# Designing a minibinder against a DUF1499 domain-containing protein

The target is a DUF1499 domain-containing protein from Actinomycetes.

Target sequence: MARSFEQQLTIPLPPEQVSAQVQRVLMALPKAGNVFVNPPRITADLSMGAFSWGEKLLVHLTQVPGGTQAVVRSECSFPLQLVDYGKNRKNVEKIVAGLQLPPGPAGPPVG

Starting binder sequence: GLEDLFNEFVSIVENGKFSESSQYRIKKKLKNLVIEQGLSKDAVLNFFKRLLSVLESKGDDGPDYKAARDFLKINIADLEAQ

Predicted complex (target, then binder):
């Protein structure tokens, strides 16, 4: 919605592998911090910038037939922000895209 | 509180210290006050509008004053659009 956005996907991997990939994706986001694993949830905070007051990110993992269902959510952390101008959608789409990419090559560094 | 943050904002601008890092700090402090004290949208709008009025009354065209007025105008417009 205007203060939040979420998207669901199923990843054909066990929950522990999906959790590891979620952590890598969240840790790679610019301005992301406080990455916290508290099964079945992984959370992170996006710090504010010139044009945002910050967002809270949440990924909820559930084991399902065929793999792991992930619900990816981004929501405004500033109570007075009612309209996010698409920021939460952009955040979620970045995370979902990262979860659909194959792992990087076996070489340091990634990226 | 909010009055202390008001005085801090004016002081930063008057002392030529209104930078991107100052803007970030002010936004962070204001966000925390809103959460801690349950400040309304109108209270925050009044805070920004009072600041803008004070800075405009000084008539200073220096870069810190201009940046501060722009910062305030952007945030006022953003809150009013919501």
């Amino acid at each position: 919605m205007a203060r939040s956005f979420e998207q669901q996907l199923t990843i054909p991997l066990p929950p522990e592998q999906v959790s590891a990939q979620v952590q890598r994706v969240l840790m790679a986001l610019p301005k992301a911090g406080n990455v916290f694993v508290n099964p079945p949830r992984i959370t992170a905070d996006l710090s504010m910038g010139a044009f945002s007051w910050g967002e809270k990110l949440l990924v909820h993992l559930t084991q399902v037939p065929g793999g792991t269902q992930a619900v990816v959510r981004s929501e405004c952390s500033f109570p007075l922000q009612l309209v996010d101008y698409g920021k939460n959608r952009k955040n979620v789409e970045k995370i979902v895209a990262g979860l659909q990419l194959p792992p990087g090559p076996a070489g340091p560094p990634v990226g | 509180g909010l009055e202390d943050l008001f005085n801090e904002f004016v002081s930063i601008v008057e002392n030529g210290k209104f930078s991107e890092s100052s803007q970030y700090r002010i936004k962070k402090k204001l966000k925390n006050l809103v959460i801690e004290q349950g400040l309304s949208k109108d209270a925050v709008l009044n805070f920004f509008k009072r600041l803008l009025s004070v800075l405009e009354s000084k008539g200073d065209d220096g870069p810190d004053y201009k940046a501060a007025r722009d910062f305030l105008k952007i945030n006022i417009a953003d809150l009013e659009a919501q």

All structures and binding outcomes here are computed predictions, not measurements.

## L39M/V44M

How would you rate L39M/V44M against the baseline, the best design so far: helpful, harmful or neutral?

Prediction: Harmful. In the starting binder, V44 in helix 3 packs against target L80, which loop residue L39 only grazes. With both methionines, the model cannot place the binder reliably. Longer, more flexible side chains may fit poorly around L80.

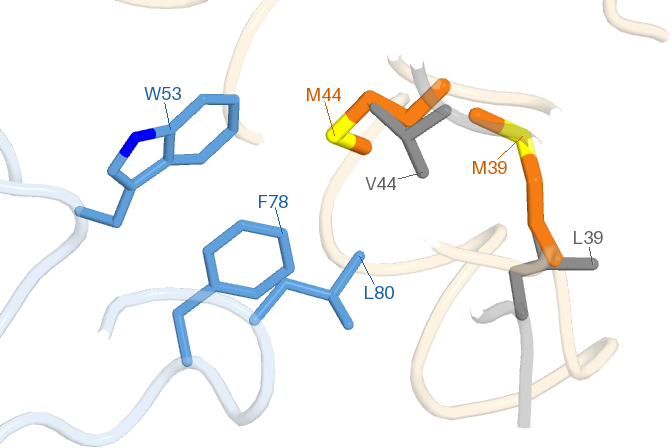
V44M and L39M near target W53, F78 and L80, with old side chains gray, new ones orange and target residues blue. Only one of the repeated predictions is pictured each time, with dashes for its possible hydrogen bonds; only those that persist from model to model count as bonds in the text.

## K27M/K41F

Suppose you could order the K27M/K41F variant. Would it bind better or worse than the baseline?

Prediction: Worse. Binder K27, in helix 2, lies against target M48 and W53 and hydrogen-bonds to the G49 backbone. K41, in helix 3, just brushes target L80. The variant has no dependable pose, leaving it unclear which change is responsible.

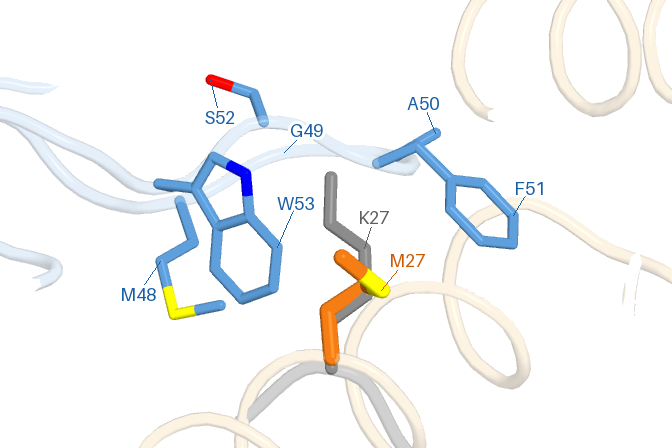
K27M beside the target stretch from M48 to W53.

## K31I/K41Y

Does K31I/K41Y damage binding?

Prediction: It does; binding suffers. Binder K31, in helix 2, packs against target W53, S77 and F78, hydrogen-bonding to S77 and the W53 backbone. No clear binding mode emerges for the variant. Isoleucine may be too short to make up for those bonds through packing, though tyrosine at 41 could also be at fault.

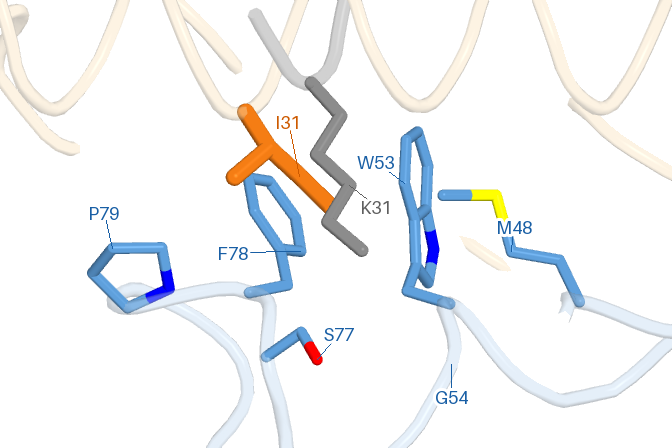
K31I among target M48, W53, S77 and F78.

## K27T/V34T

What does K27T/V34T do to binding?

Prediction: It weakens binding greatly, and the binder's placement becomes uncertain. Binder V34, in helix 2, rests on target F78, P79 and L80. Threonine would bring a hydroxyl to that nonpolar patch, while at 27 it offers less reach toward target W53. Both also favor helices poorly.

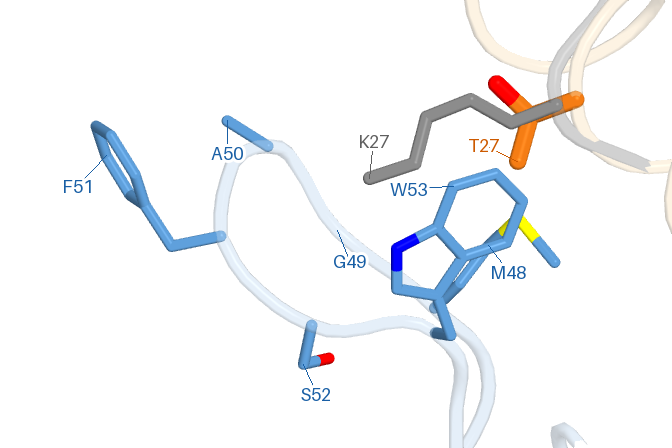
K27T overlaid on the baseline pose, near target M48, G49 and W53.

## K28N/L30I/S40Y

Rate K28N/L30I/S40Y: does it help, hurt or make no difference?

Prediction: Neutral; binding is about the same. In helix 2, N28 and I30 turn glancing contacts into packing on target M48 and W53, respectively. Loop position 40 still only skims target L80. Binder Y24 picks up target G49, but binder K31 stops packing on W53 and S77, so gains and losses may cancel. The baseline stays.

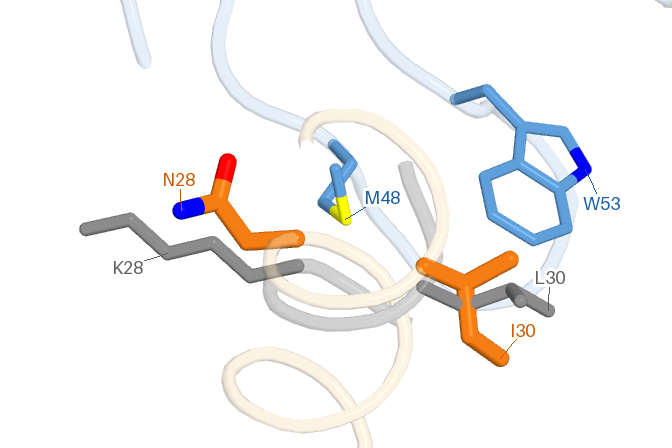
L30I and K28N beside target M48 and W53.

## K28F/S40A/A81V

Before ordering K28F/S40A/A81V, would you expect better or worse binding than the baseline?

Prediction: Better; binding improves. Binder F28 packs against target M48, which lysine only brushed, and an aromatic ring suits methionine's sulfur. A40 stays marginal at target L80, while V81 in helix 4 newly grazes target V83.

Binder L30 and F48 now pack on target W53, and Y24 on G49, although K31 loses its packing on W53 and S77. The added nonpolar contact may explain the gain, but no change is tested alone. All three carry forward into the new baseline.

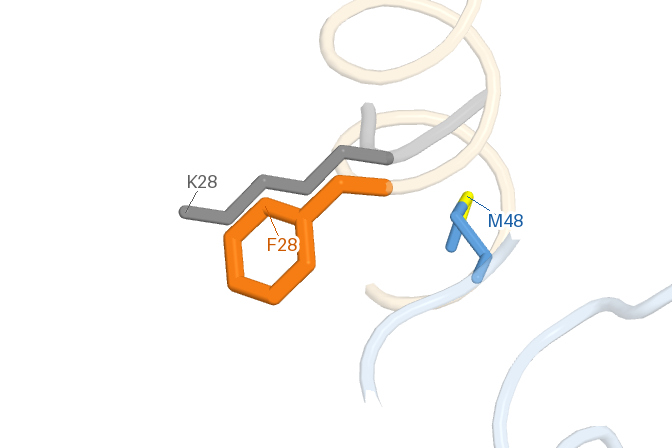
K28F next to target M48.

## L39A/K66Q

Is L39A/K66Q detrimental to binding?

Prediction: It is; binding drops. Alanine gives up the light touch of binder L39 on target L80, and position 66, in helix 4, has no lasting contact before or after. Binder Y24 leaves target G49, and Q82 loses its hydrogen bond to the target V83 backbone. New contacts form with target F51, W53 and S77, however, so the contacts do not clearly explain the drop.

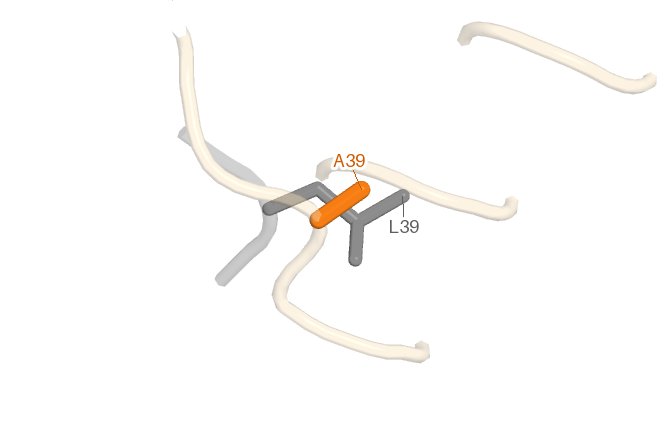
L39A, with no target residue near enough to be drawn.

## Y24F/L39F

What effect does Y24F/L39F have on binding?

Prediction: It weakens binding. Without its hydroxyl, the ring at binder position 24 in helix 2 shifts from target G49 to M48. F39 makes no more of target L80 than leucine did, and binder K31 regains packing on W53. These small shifts offer no obvious cause.

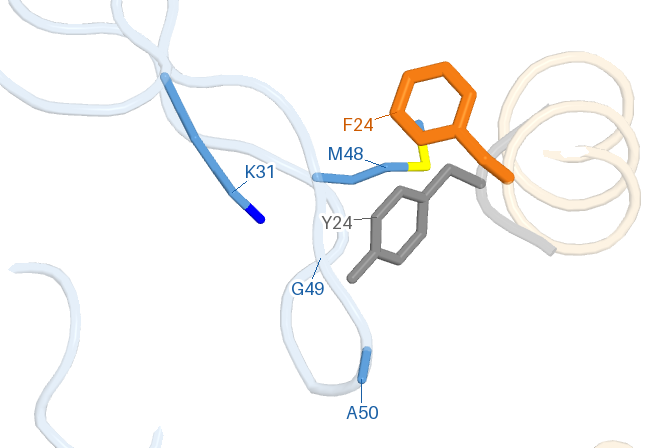
Y24F near target M48, G49 and A50.

## K27M/L39I

Would you call K27M/L39I helpful, harmful or neutral?

Prediction: Very harmful, with no trustworthy pose. In this baseline, binder K27 hydrogen-bonds to the backbone of target G49 and S52, which methionine's side chain cannot do. Yet every variant altering L39 has also fared worse. That leucine may support the binder's own loop, so the loss cannot be pinned on position 27.

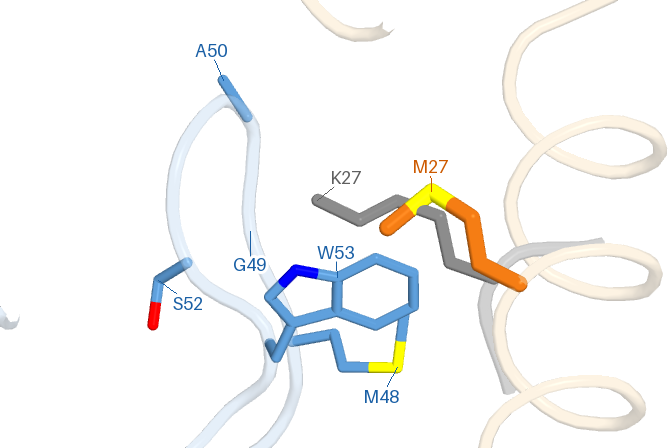
K27M near target G49, S52 and W53.

## K31F/F48Y

If you ordered K31F/F48Y, should it bind better or worse than the baseline?

Prediction: Better; binding improves. Binder F31 gives up lysine's hydrogen bonds and extends its packing from target M48 and F78 to W53 and S77 as well. A broad ring plausibly fills this largely nonpolar site better than lysine or isoleucine. Y48, in helix 3, keeps phenylalanine's contact with W53.

In helix 4, binder F71 gains packing on target F51 and W53, and N75 hydrogen-bonds to W53. Some contacts with target G49, Q81 and Y85 are lost. The two changes share the credit and enter the baseline together.

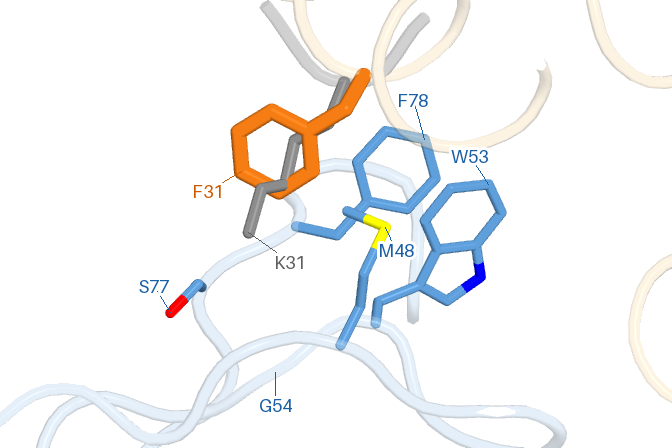
K31F among target M48, W53, S77 and F78.

## Y24W/I35R/L79M

Does Y24W/I35R/L79M harm binding?

Prediction: It does, severely, and no reliable complex results. In the baseline, binder Y24 sits on target M48, I35 in helix 2 on P79, and L79 in helix 4 on L80 and L82. Tryptophan adds bulk, arginine brings charge to a nonpolar contact, and methionine adds flexibility. Any of these could spoil the fit.

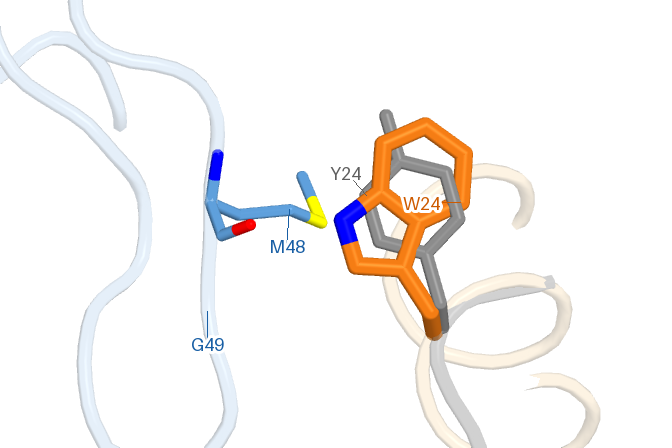
Y24W superimposed on the baseline pose, beside target M48 and G49.

## F31H/L79F

How does F31H/L79F affect binding?

Prediction: It weakens binding sharply, leaving the pose unresolved. Histidine keeps a ring at binder position 31, but a smaller, more polar one that may suit target M48, W53 and F78 poorly. Phenylalanine at 79 could also crowd target L80 and L82, where leucine fits.

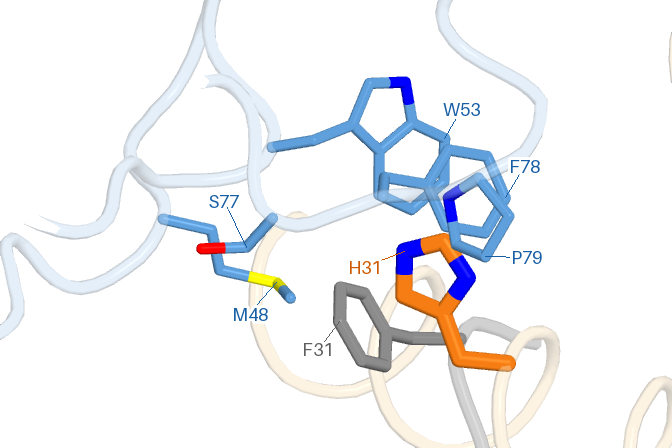
F31H placed on the baseline pose, among target M48, W53, S77 and F78.

## F31V/V34A

Rate F31V/V34A: a help, a hindrance or neither?

Prediction: A major hindrance; the model finds no convincing pose. Binder F31 and V34, a helical turn apart, both lean on target F78, with F31 also covering W53 and V34 reaching L80. Shrinking both probably leaves a gap, which suggests that nonpolar side chains also need enough volume here.

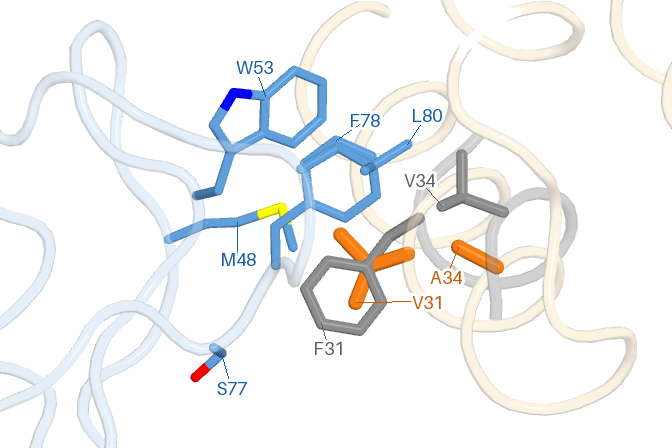
F31V and V34A near target W53, F78 and L80.

## I35K/Y48W/I74Y

You are weighing an order for I35K/Y48W/I74Y. Does it bind better or worse than the baseline?

Prediction: Far worse, without a well-defined pose. In the baseline, binder I35 packs on target P79, Y48 on W53, and I74 in helix 4 on Y85. Lysine, like arginine earlier, puts charge at the proline contact, and the bulkier replacements at 48 and 74 may lack room. Their effects cannot be separated.

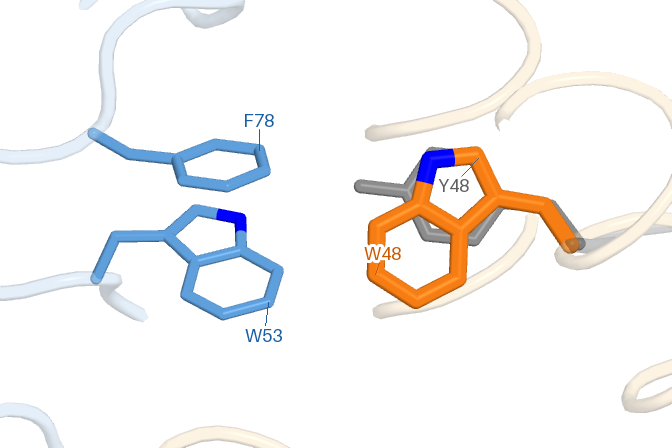
Y48W beside target W53 and F78.

## K27M/F28K

Does K27M/F28K impair binding?

Prediction: It doesn't; binding improves. Binder M27 keeps the packing on target W53 but gives up the M48 contact and the backbone hydrogen bonds to G49 and S52. Position 28 returns to its original lysine and still packs on M48. Farther along helix 2, E20 now meets target A50 and F51, and Q23 hydrogen-bonds to the A50 backbone.

Those contacts may outweigh the losses. K27M appeared earlier in losing variants, so its effect seems to depend on the accompanying changes or the surrounding sequence. This pair joins the baseline.

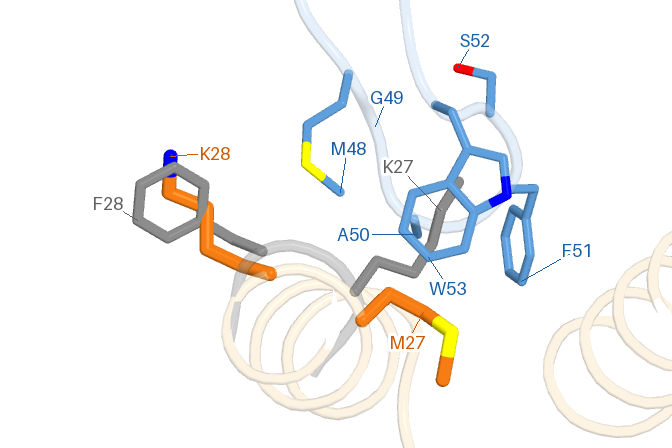
K27M and F28K along the target stretch from M48 to W53.

## Y48K/F71Y/D78Y

What happens to binding with Y48K/F71Y/D78Y?

Prediction: It weakens greatly, and the pose is no longer credible. Lysine removes the binder's Y48 ring from target W53. Tyrosine adds a hydroxyl where binder F71 nestles against target F51, S52 and W53. Replacing D78, in helix 4, removes a carboxylate well suited to its hydrogen bonds with the backbone of target L82 and V83. Each could contribute.

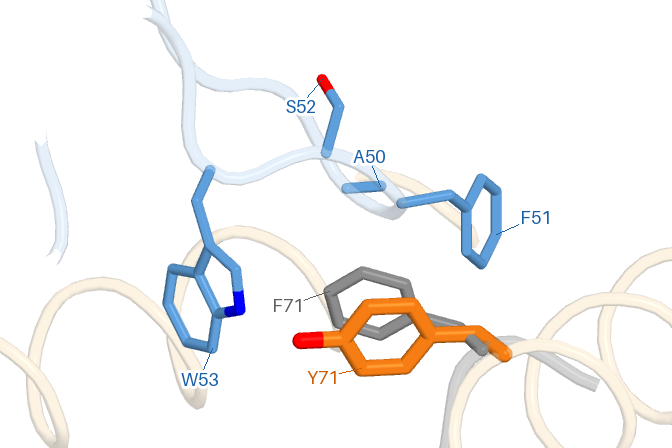
F71Y overlaid on the baseline pose, near target F51, S52 and W53.

## What the target wants from a binder

The best design is the K27M/F28K variant, which differs from the start by K27M/K31F/S40A/F48Y/A81V. It is predicted to bind far better than the starting binder, with a confidently modelled interface.

Final binder sequence: GLEDLFNEFVSIVENGKFSESSQYRIMKKLFNLVIEQGLAKDAVLNFYKRLLSVLESKGDDGPDYKAARDFLKINIADLEVQ

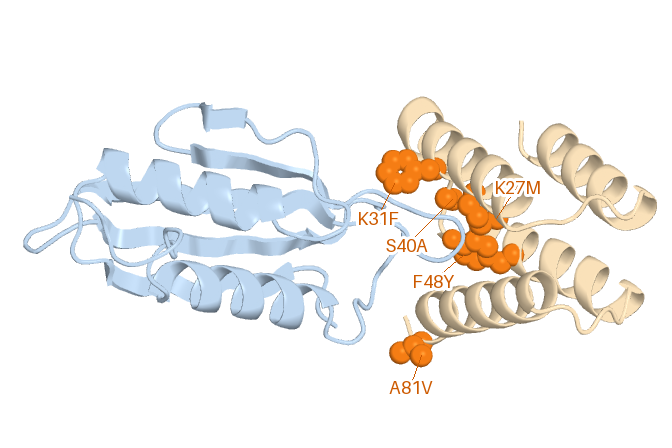
The whole final complex, with the target pale blue, the binder pale orange and side chains that differ from the start as orange spheres.

The site lies in the target's loops, spanning M48 to W53 and S77 to Y85. The predictions favor surrounding target W53 with nonpolar and aromatic side chains: binder M27, L30, F31, Y48 and F71. F31 also bridges to target M48 and F78. Medium-sized aliphatic residues, binder V34, I35, V44 and L79, cover target F78, P79, L80 and L82, while I74 meets Y85.

Polar contacts complete the modelled fit. Binder Q23 bonds to the target A50 backbone, N75 to W53, and D78 to the L82 and V83 backbone. Binder Y24 lies along target M48 to A50, and either lysine or phenylalanine at 28 can pack on M48.

Because changes always come in groups, the warnings are tentative. The predictions favor keeping L39, Y24 and D78, and they argue against a smaller side chain at 31, a smaller or polar one at 34, positive charge at 35 or 48, and extra bulk at 44, 74 or 79.